# Mutating a nanobody against a cupin domain

The target is an (S)-ureidoglycine aminohydrolase cupin domain-containing protein from Gammaproteobacteria, possibly just one domain of it. The site in question consists mostly of beta strands and the loops around them.

Target sequence: MNQKLTVFRELDIQPVRDLPFFEEVLEGTPHTLTSKYYHDEQQGRISGEWEASVGAWRIDYKVWEFCHVLGGRCVIELEGCAPVTLAAGDTFIIEPGAKGKWTVLEDMKKNFVILLPAS

Starting nanobody (VHH, 118 residues): QVQLVQSGGGLVQAGGSLRLSCAASVRNFLSYEVGWYRQAPGKQRELVADIDLDGDKSYADSGKGRFTISRDNAKNTVYLQMNRLKPEDTAVYYCHAFDFHPHMSAAWGQGTQVTVSS

This is the structural model for those sequences.
């Protein structure tokens, strides 16, 4: 039977620590953990939870991402734009082509949806 | 910025084998989820094989039992071994690499033609 509903709390997965972090880190020693609960490889859709500790790093998005901040606080500063502070309860989208800096001010956690572009 | 360079491919008779390579210009390829896709003329691009963050491998039914994905982390290279090739395997093959947070980096290789003659 095809499963049409996926409930994340029913899945038993282990978070994956992101590597390599060293070359893009701008401040501190941030660590990340990613829990990929959903992946439709055919359609390029990914969803799960993500955590990061205090620090800052360069971003250069090649994907579409929706984020819902569950806790903590960050600042996203895209090139040529004013910085934006985001905290628990906030939702936002980052488009492919976004370049800038992600600063975590307080250990943060978010839900996410990623859409991988078609070639 | 990740850049992917593909090699391998070409013309082969049915029943033959080819090994595709996808080399990445990064310091550490371990965190990347890498997939091989193919696209025949007039058709949608379809997944062929994937190796995820945990090293788990998955294969589309079209190549199951004939295709093997593997990764050489020392060379930052992913391979697709294709055995017992059929004319319906004829397509342009693309590798795709995705590195999750914090980088959110993704790239496609340039594509390589695989042609299987009957």
């Amino acid at each position: 039977m095809n499963q049409k509903l996926t409930v994340f709390r029913e899945l038993d997965i282990q978070p994956v620590r992101d590597l390599p972090f060293f070359e893009e880190v701008l401040e501190g020693t941030p660590h990340t953990l990613t829990s990929k609960y959903y992946h439709d490889e055919q359609q390029g859709r990914i969803s799960g939870e993500w955590e990061a500790s205090v620090g800052a790093w360069r971003i250069d998005y090649k994907v579409w991402e929706f984020c819902h901040v569950l806790g903590g606080r960050c600042v996203i500063e895209l090139e040529g734009c004013a910085p934006v502070t985001l905290a628990a309860g906030d939702t936002f989208i980052i488009e492919p082509g976004a370049k800038g800096k992600w600063t975590v001010l307080e250990d943060m956690k978010k839900n996410f949806v990623i859409l991988l572009p078609a070639s | 910025q990740v850049q992917l360079v593909q090699s391998g491919g070409g013309l082969v008779q049915a029943g033959g084998s080819l090994r595709l390579s996808c080399a990445a210009s990064v310091r550490n390829f371990l965190s990347y989820e890498v997939g091989w896709y193919r696209q025949a003329p007039g058709k949608q691009r379809e997944l062929v094989a994937d190796i995820d963050l945990d090293g788990d491998k998955s294969y589309a039914d079209s190549g199951k039992g004939r295709f093997t994905i593997s990764r050489d982390n020392a060379k930052n290279t992913v391979y697709l071994q294709m055995n017992r090739l059929k004319p319906e395997d004829t397509a342009v093959y693309y590798c795709h690499a995705f590195d999750f947070h914090p980088h959110m980096s993704a790239a496609w290789g340039q594509g390589t033609q695989v042609t299987v003659s009957s």

All structures and outcomes here are model predictions, and none has been checked by experiment. Numbering is sequential along each chain, not by an antibody scheme. Each step mutates the baseline, the best design so far, and is compared with it. The first baseline is the starting nanobody, which the model cannot place confidently on the target.

Step 1. What do Phe98→Leu and His101→Val do in the binder's CDR3 loop? Prediction: computed binding goes down. Two rings give way to smaller aliphatic side chains, but neither design docks convincingly, so contacts cannot explain the drop.

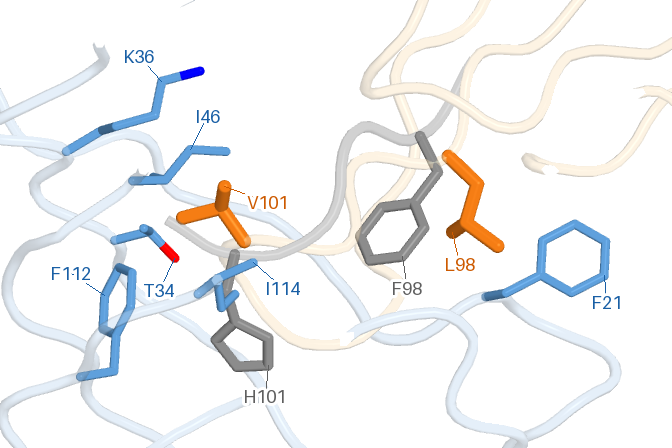
Phe98→Leu and His101→Val near target Phe112 and Ile114, with the old binder laid onto the new pose; old side chains are gray, new ones orange and target residues blue. Throughout, dashed lines are the polar contacts of just the one model drawn; only those that persist from model to model count as bonds in the text.

Step 2. How about Asp54→Met in CDR2 with Ala106→Gly in CDR3? Prediction: the pair is inferior by the score. It removes a negative charge and loosens the backbone, and the binder's placement stays uncertain.

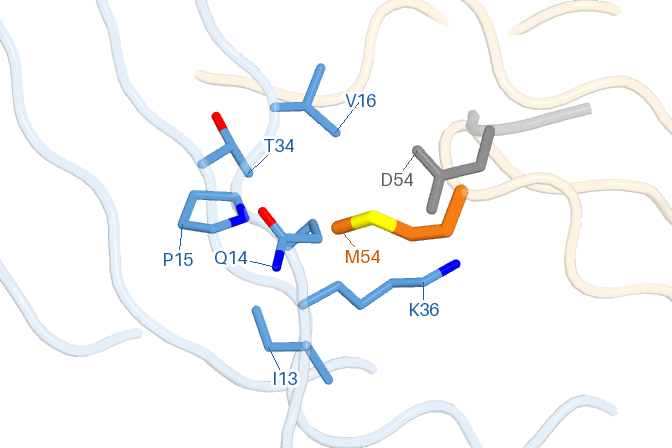
Asp54→Met, with target Gln14, Pro15 and Val16.

Step 3. What if CDR3 takes His101→Gly and His103→Ser? Prediction: down goes computed binding. Both rings able to pack and form hydrogen bonds are gone, though there is no reliable interface to show whether that is the cause.

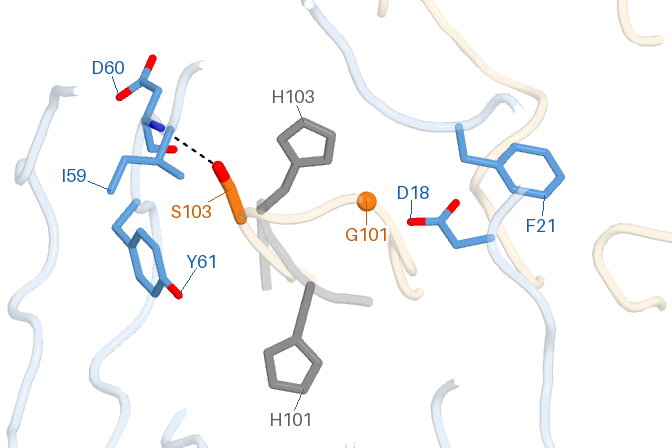
His101→Gly and His103→Ser near target Phe21 and Tyr61, with the old binder laid onto the new pose.

Step 4. How does Arg27→Ile in CDR1 fare alongside Asp99→Gly in CDR3? Prediction: this variant is inferior by the score. It sheds one charge of each sign without finding a definite place on the target.

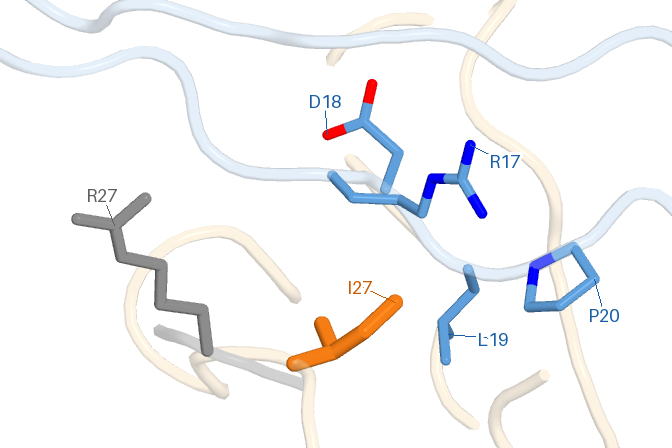
Arg27→Ile near target Arg17 and Asp18, with the old binder laid onto the new pose.

Step 5. And Asn28→Ser in CDR1 with Met104→Trp in CDR3? Prediction: computed binding falls. Tryptophan offers a broad hydrophobic surface but is much stiffer than methionine. The docking is too uncertain to say how it fits.

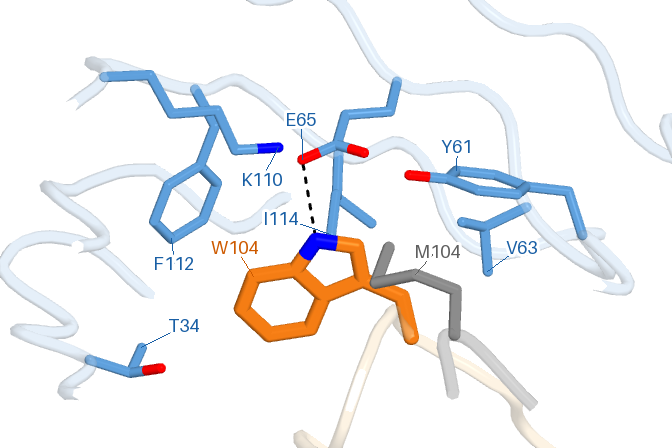
Met104→Trp, with target Tyr61, Val63 and Ile114.

Step 6. What follows from Phe98→Gly and His101→Lys in CDR3? Prediction: by the score, an inferior design. The loop becomes more flexible and more positive, and still has no dependable contacts.

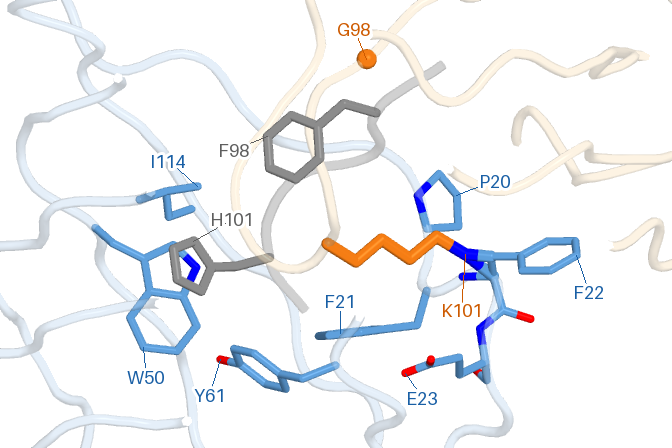
Phe98→Gly and His101→Lys, with target Phe21, Trp50 and Tyr61.

Step 7. What about Ser58→Asn in CDR2 and Ser105→Pro in CDR3? Prediction: computed binding goes down. Proline restricts the backbone and removes a hydrogen-bond donor, but with no settled pose the reason remains open.

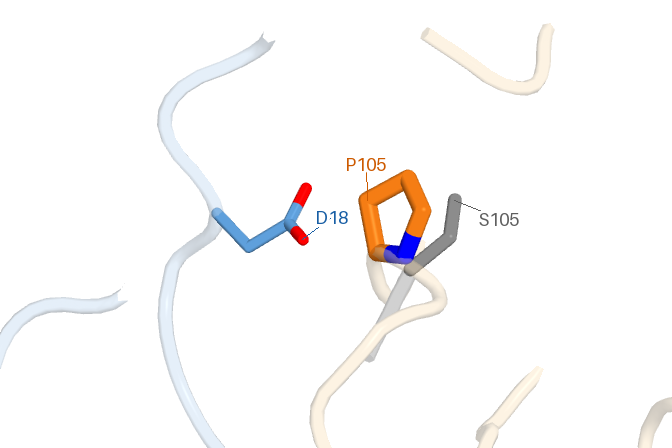
Ser105→Pro near target Asp18, with the old binder laid onto the new pose.

Step 8. How does CDR3 respond to Pro102→Ile and Ala106→Tyr? Prediction: the result is inferior by the score. The extra hydrophobic bulk brings no trustworthy binding mode.

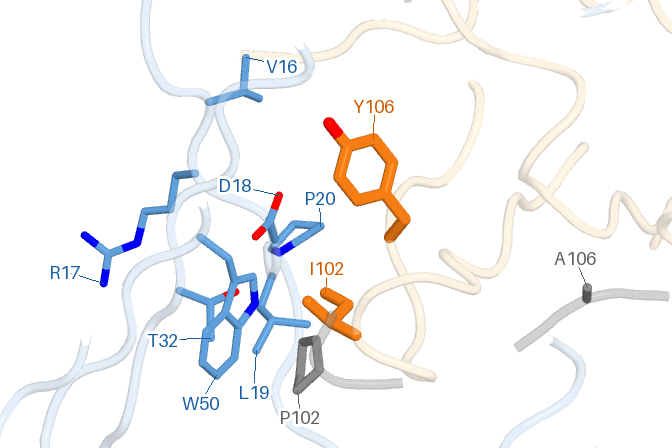
Pro102→Ile and Ala106→Tyr, with target Leu19, Pro20 and Trp50.

Step 9. What happens when Phe98→Leu is paired with Pro102→Arg in CDR3? Prediction: computed binding declines. A rigid residue becomes long and charged, and the binder's position remains unresolved.

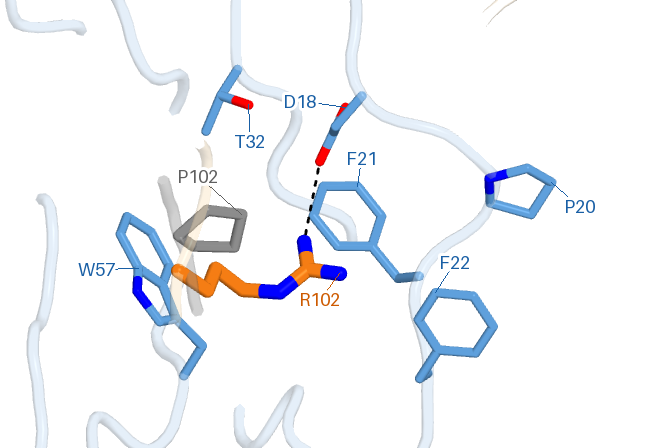
Pro102→Arg, with target Asp18, Phe21 and Trp57.

Step 10. What of Leu53→Ile in CDR2 with Pro102→Leu in CDR3? Prediction: the variant is inferior by the score, again with no contacts firm enough to interpret. The starting nanobody is still the baseline.

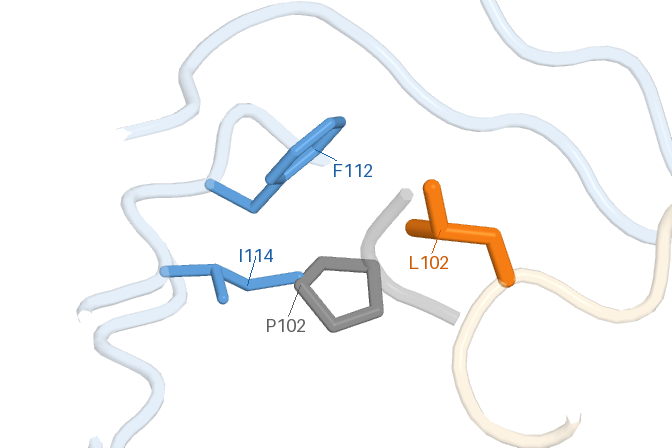
Pro102→Leu near target Phe112 and Ile114, with the old binder laid onto the new pose.

Step 11. What do Asp54→Arg in CDR2 and Asp99→Arg in CDR3 bring? Prediction: computed binding goes up, and a confident pose appears. Binder Arg54 hydrogen-bonds to the backbone of target Gln14 and lies against Val16. Binder Arg99 rests on target Phe21 and forms a salt bridge with Glu24. Reversing two negative charges plausibly suits this acid-rich target, though the credit cannot be divided. Both mutations enter the baseline.

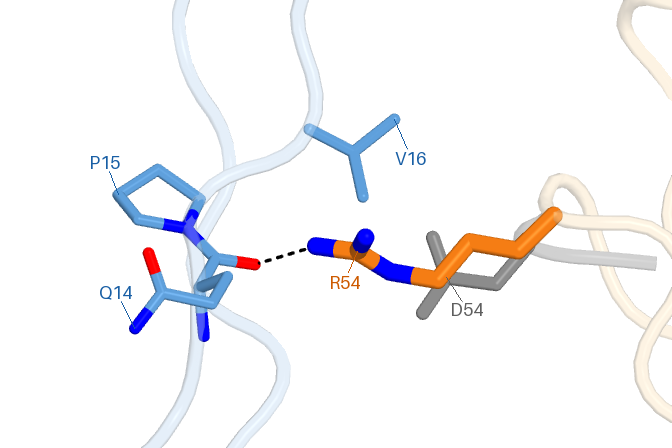
Asp54→Arg, with target Gln14, Pro15 and Val16.

Step 12. What if CDR1 takes Asn28→Phe and Ser31→Asp? Prediction: the pair is inferior by the score. In the baseline, binder Asn28 sits against target Phe21 and binder Ser31 grazes target Leu19; the variant has no reliable pose. The phenyl ring may be too bulky, or the new acid may repel target Asp18.

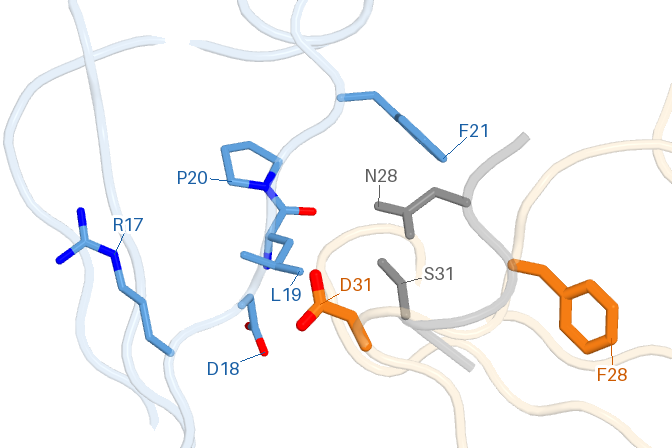
Asn28→Phe and Ser31→Asp near target Asp18, Leu19 and Phe21, with the variant laid onto the earlier design's pose.

Step 13. How do Glu33→Asp in CDR1 and the reversion Arg54→Asp in CDR2 fare? Prediction: computed binding drops sharply. Binder Glu33 makes a salt bridge with target Lys36, which a shorter acid may struggle to reach. The reversion also removes the arginine that meets target Gln14 and Val16. Either change could explain why the pose becomes uncertain.

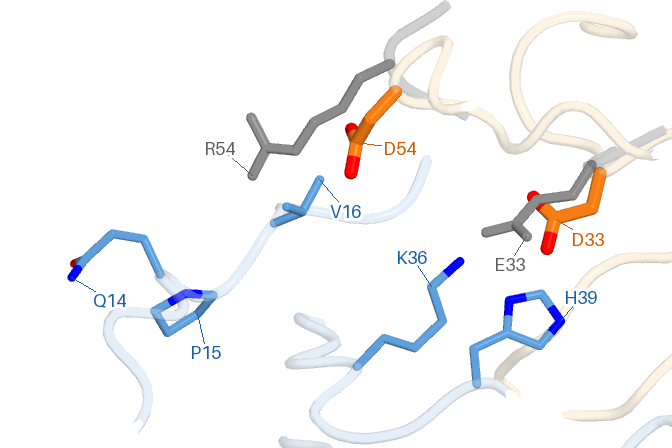
Glu33→Asp and Arg54→Asp, with target Gln14, Val16 and Lys36.

Step 14. What comes of Phe98→Thr and Met104→Ala in CDR3? Prediction: a design far inferior by the score. Binder Phe98 covers target Ile46, Ile114 and Leu116. Binder Met104 nestles among target Tyr61, Val63 and Ile114, its backbone hydrogen-bonded to that of Lys62. The smaller replacements probably leave this hydrophobic surface underfilled, and the docking is no longer dependable.

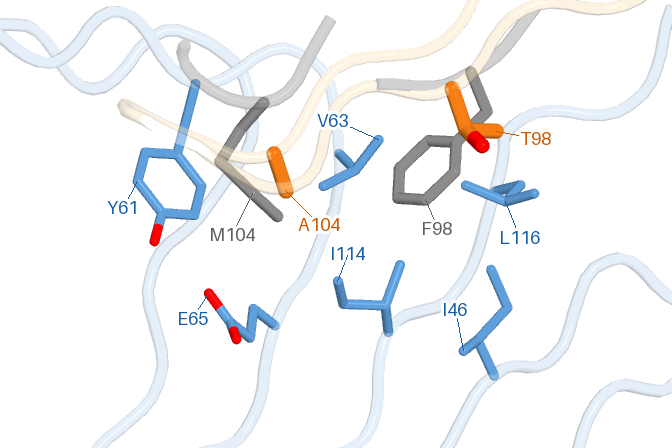
Phe98→Thr and Met104→Ala, with target Ile46, Tyr61, Val63 and Ile114.

Step 15. What about Ser31→Arg in CDR1 with Phe100→Ile in CDR3? Prediction: computed binding rises sharply. Where serine only brushes target Leu19, binder Arg31 hydrogen-bonds to its backbone and forms a salt bridge with target Asp18. Binder Ile100 keeps phenylalanine's contacts with target Phe112 and Ile114 while trading Thr34 for Ile46. Elsewhere, binder Gln1 reaches target Asp60 and binder His96 meets Leu116, while the binder's Asn28 leaves target Phe21 and its Phe98 leaves Ile114. Charge pairing and a reseated CDR3 may both contribute. The pair is carried forward.

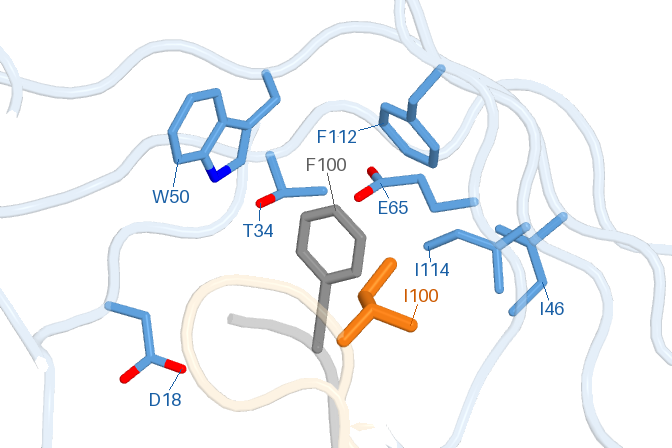
Phe100→Ile, with target Thr34, Ile46, Phe112 and Ile114.

Step 16. How does this baseline take Pro102→Leu and Ala106→Gly in CDR3? Prediction: the variant is far inferior by the score. Binder Pro102 fits against target Asp18, Leu19, Pro20 and Trp57, and binder Ala106 touches target Pro117. Both mutations free up the backbone, so the loop may lose the shape behind those contacts. No convincing pose survives.

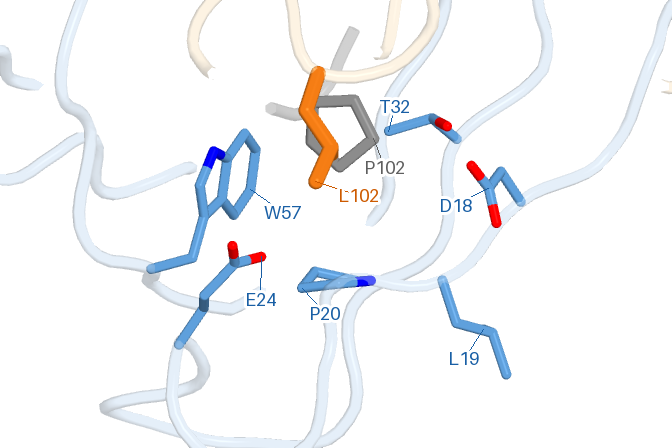
Pro102→Leu, with target Leu19, Pro20 and Trp57.

Step 17. What do His103→Ser and Ser105→Asp do in CDR3? Prediction: computed binding goes up. Binder His103 lies against target Pro20 and Phe21 and hydrogen-bonds to Glu24 and the Leu19 backbone, whereas serine merely skims Glu24. Binder Asp105 stays in light contact with target Lys62 and now brushes Val63. Binder Arg31 gains packing on target Phe21, but the binder's Gln1, His96 and Ala106 each lose a contact. An acid near Lys62 might help, yet the contacts do not really explain the gain. This becomes the baseline.

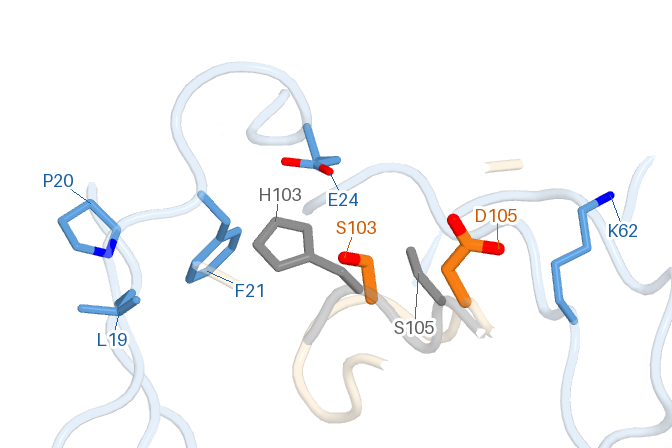
His103→Ser and Ser105→Asp, with target Phe21, Glu24 and Lys62.

Step 18. What if Arg31→Ala in CDR1 accompanies Met104→Phe in CDR3? Prediction: computed binding falls steeply. Binder Arg31 now lies along target Leu19 and Phe21, while alanine hardly reaches Leu19. Binder Phe104 keeps methionine's three packing partners but loses the backbone hydrogen bond to target Lys62. The framework loosens too, as binder Arg45 and Trp108 lose hydrogen bonds to the backbone of target Ala118 and Pro117, respectively. Lost reach, a stiffer side chain, or both may be responsible.

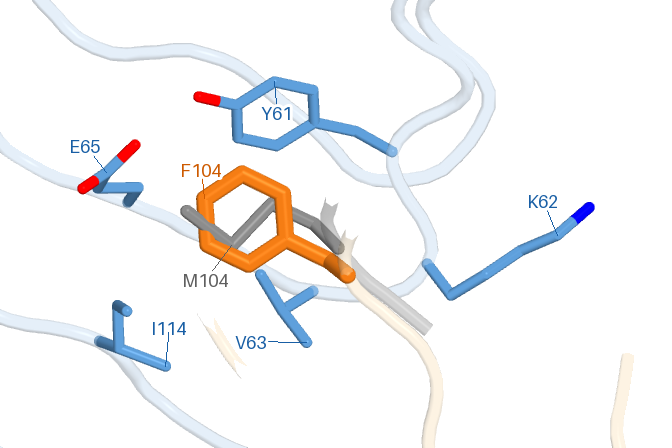
Met104→Phe, with target Tyr61, Lys62, Val63 and Ile114.

Step 19. How about Asn28→Thr in CDR1 with Met104→Ser in CDR3? Prediction: the design is inferior by the score. Binder position 28 has no consistent target contact before or after. Binder Ser104 hydrogen-bonds to the target's Lys62 backbone and touches Val63, but misses Tyr61 and Ile114. Binder Asp105 settles against target Lys62, while the binder's Arg31 loses target Phe21 and its Leu47 loses a hydrogen bond to Gln42. Reduced hydrophobic packing is a plausible cause, and the baseline stands.

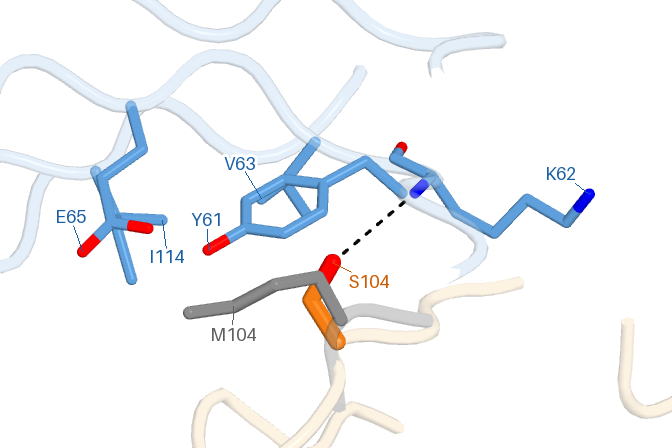
Met104→Ser, with target Tyr61, Lys62, Val63 and Ile114.

The best design overall comes from step 17 and carries Ser31→Arg, Asp54→Arg, Asp99→Arg, Phe100→Ile, His103→Ser and Ser105→Asp. It is far superior to the start by the score, and its predicted interface is confident.

Final sequence: QVQLVQSGGGLVQAGGSLRLSCAASVRNFLRYEVGWYRQAPGKQRELVADIDLRGDKSYADSGKGRFTISRDNAKNTVYLQMNRLKPEDTAVYYCHAFRIHPSMDAAWGQGTQVTVSS

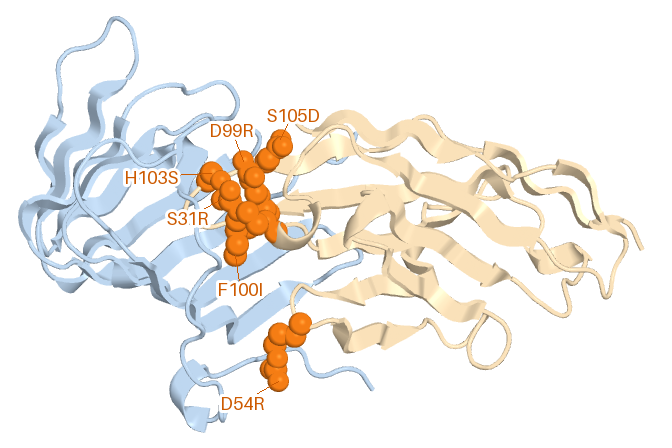
The final complex, with the target pale blue, the binder pale orange and side chains that differ from the start as orange spheres.

So what does this target want? The predictions favor a CDR3 that covers its hydrophobic strands: binder Phe98 on target His39, Ile46 and Leu116, Ile100 on Ile46 and Ile114, and a long, flexible Met104 on Tyr61, Val63 and Ile114. Binder Pro102 sets a rigid ring against target Trp57. Binder His101 combines packing on target Trp50 and Phe112 with hydrogen bonds to Glu65 and Lys110.

Around that core, the predictions favor long charged side chains: binder Arg99 paired with target Glu24, Glu33 with Lys36, and Arg31 lying along Leu19 and Phe21. Arg54 arrives in a favorable step but has no clear final contact. In the framework, the binder's Tyr37, Arg45, Leu47 and Trp108 hydrogen-bond to the target around Glu41–Gln42 and Pro117–Ala118. Binder Glu33 and Asp50 sit close to the like-charged target Glu41, a possible weak spot.

The predictions argue against replacing the binder's Phe98, His101, Pro102 or Met104, shortening Glu33 or Arg31, and putting acids at 31, 54 or 99. Since every step changes two residues, these single-position preferences remain inferences.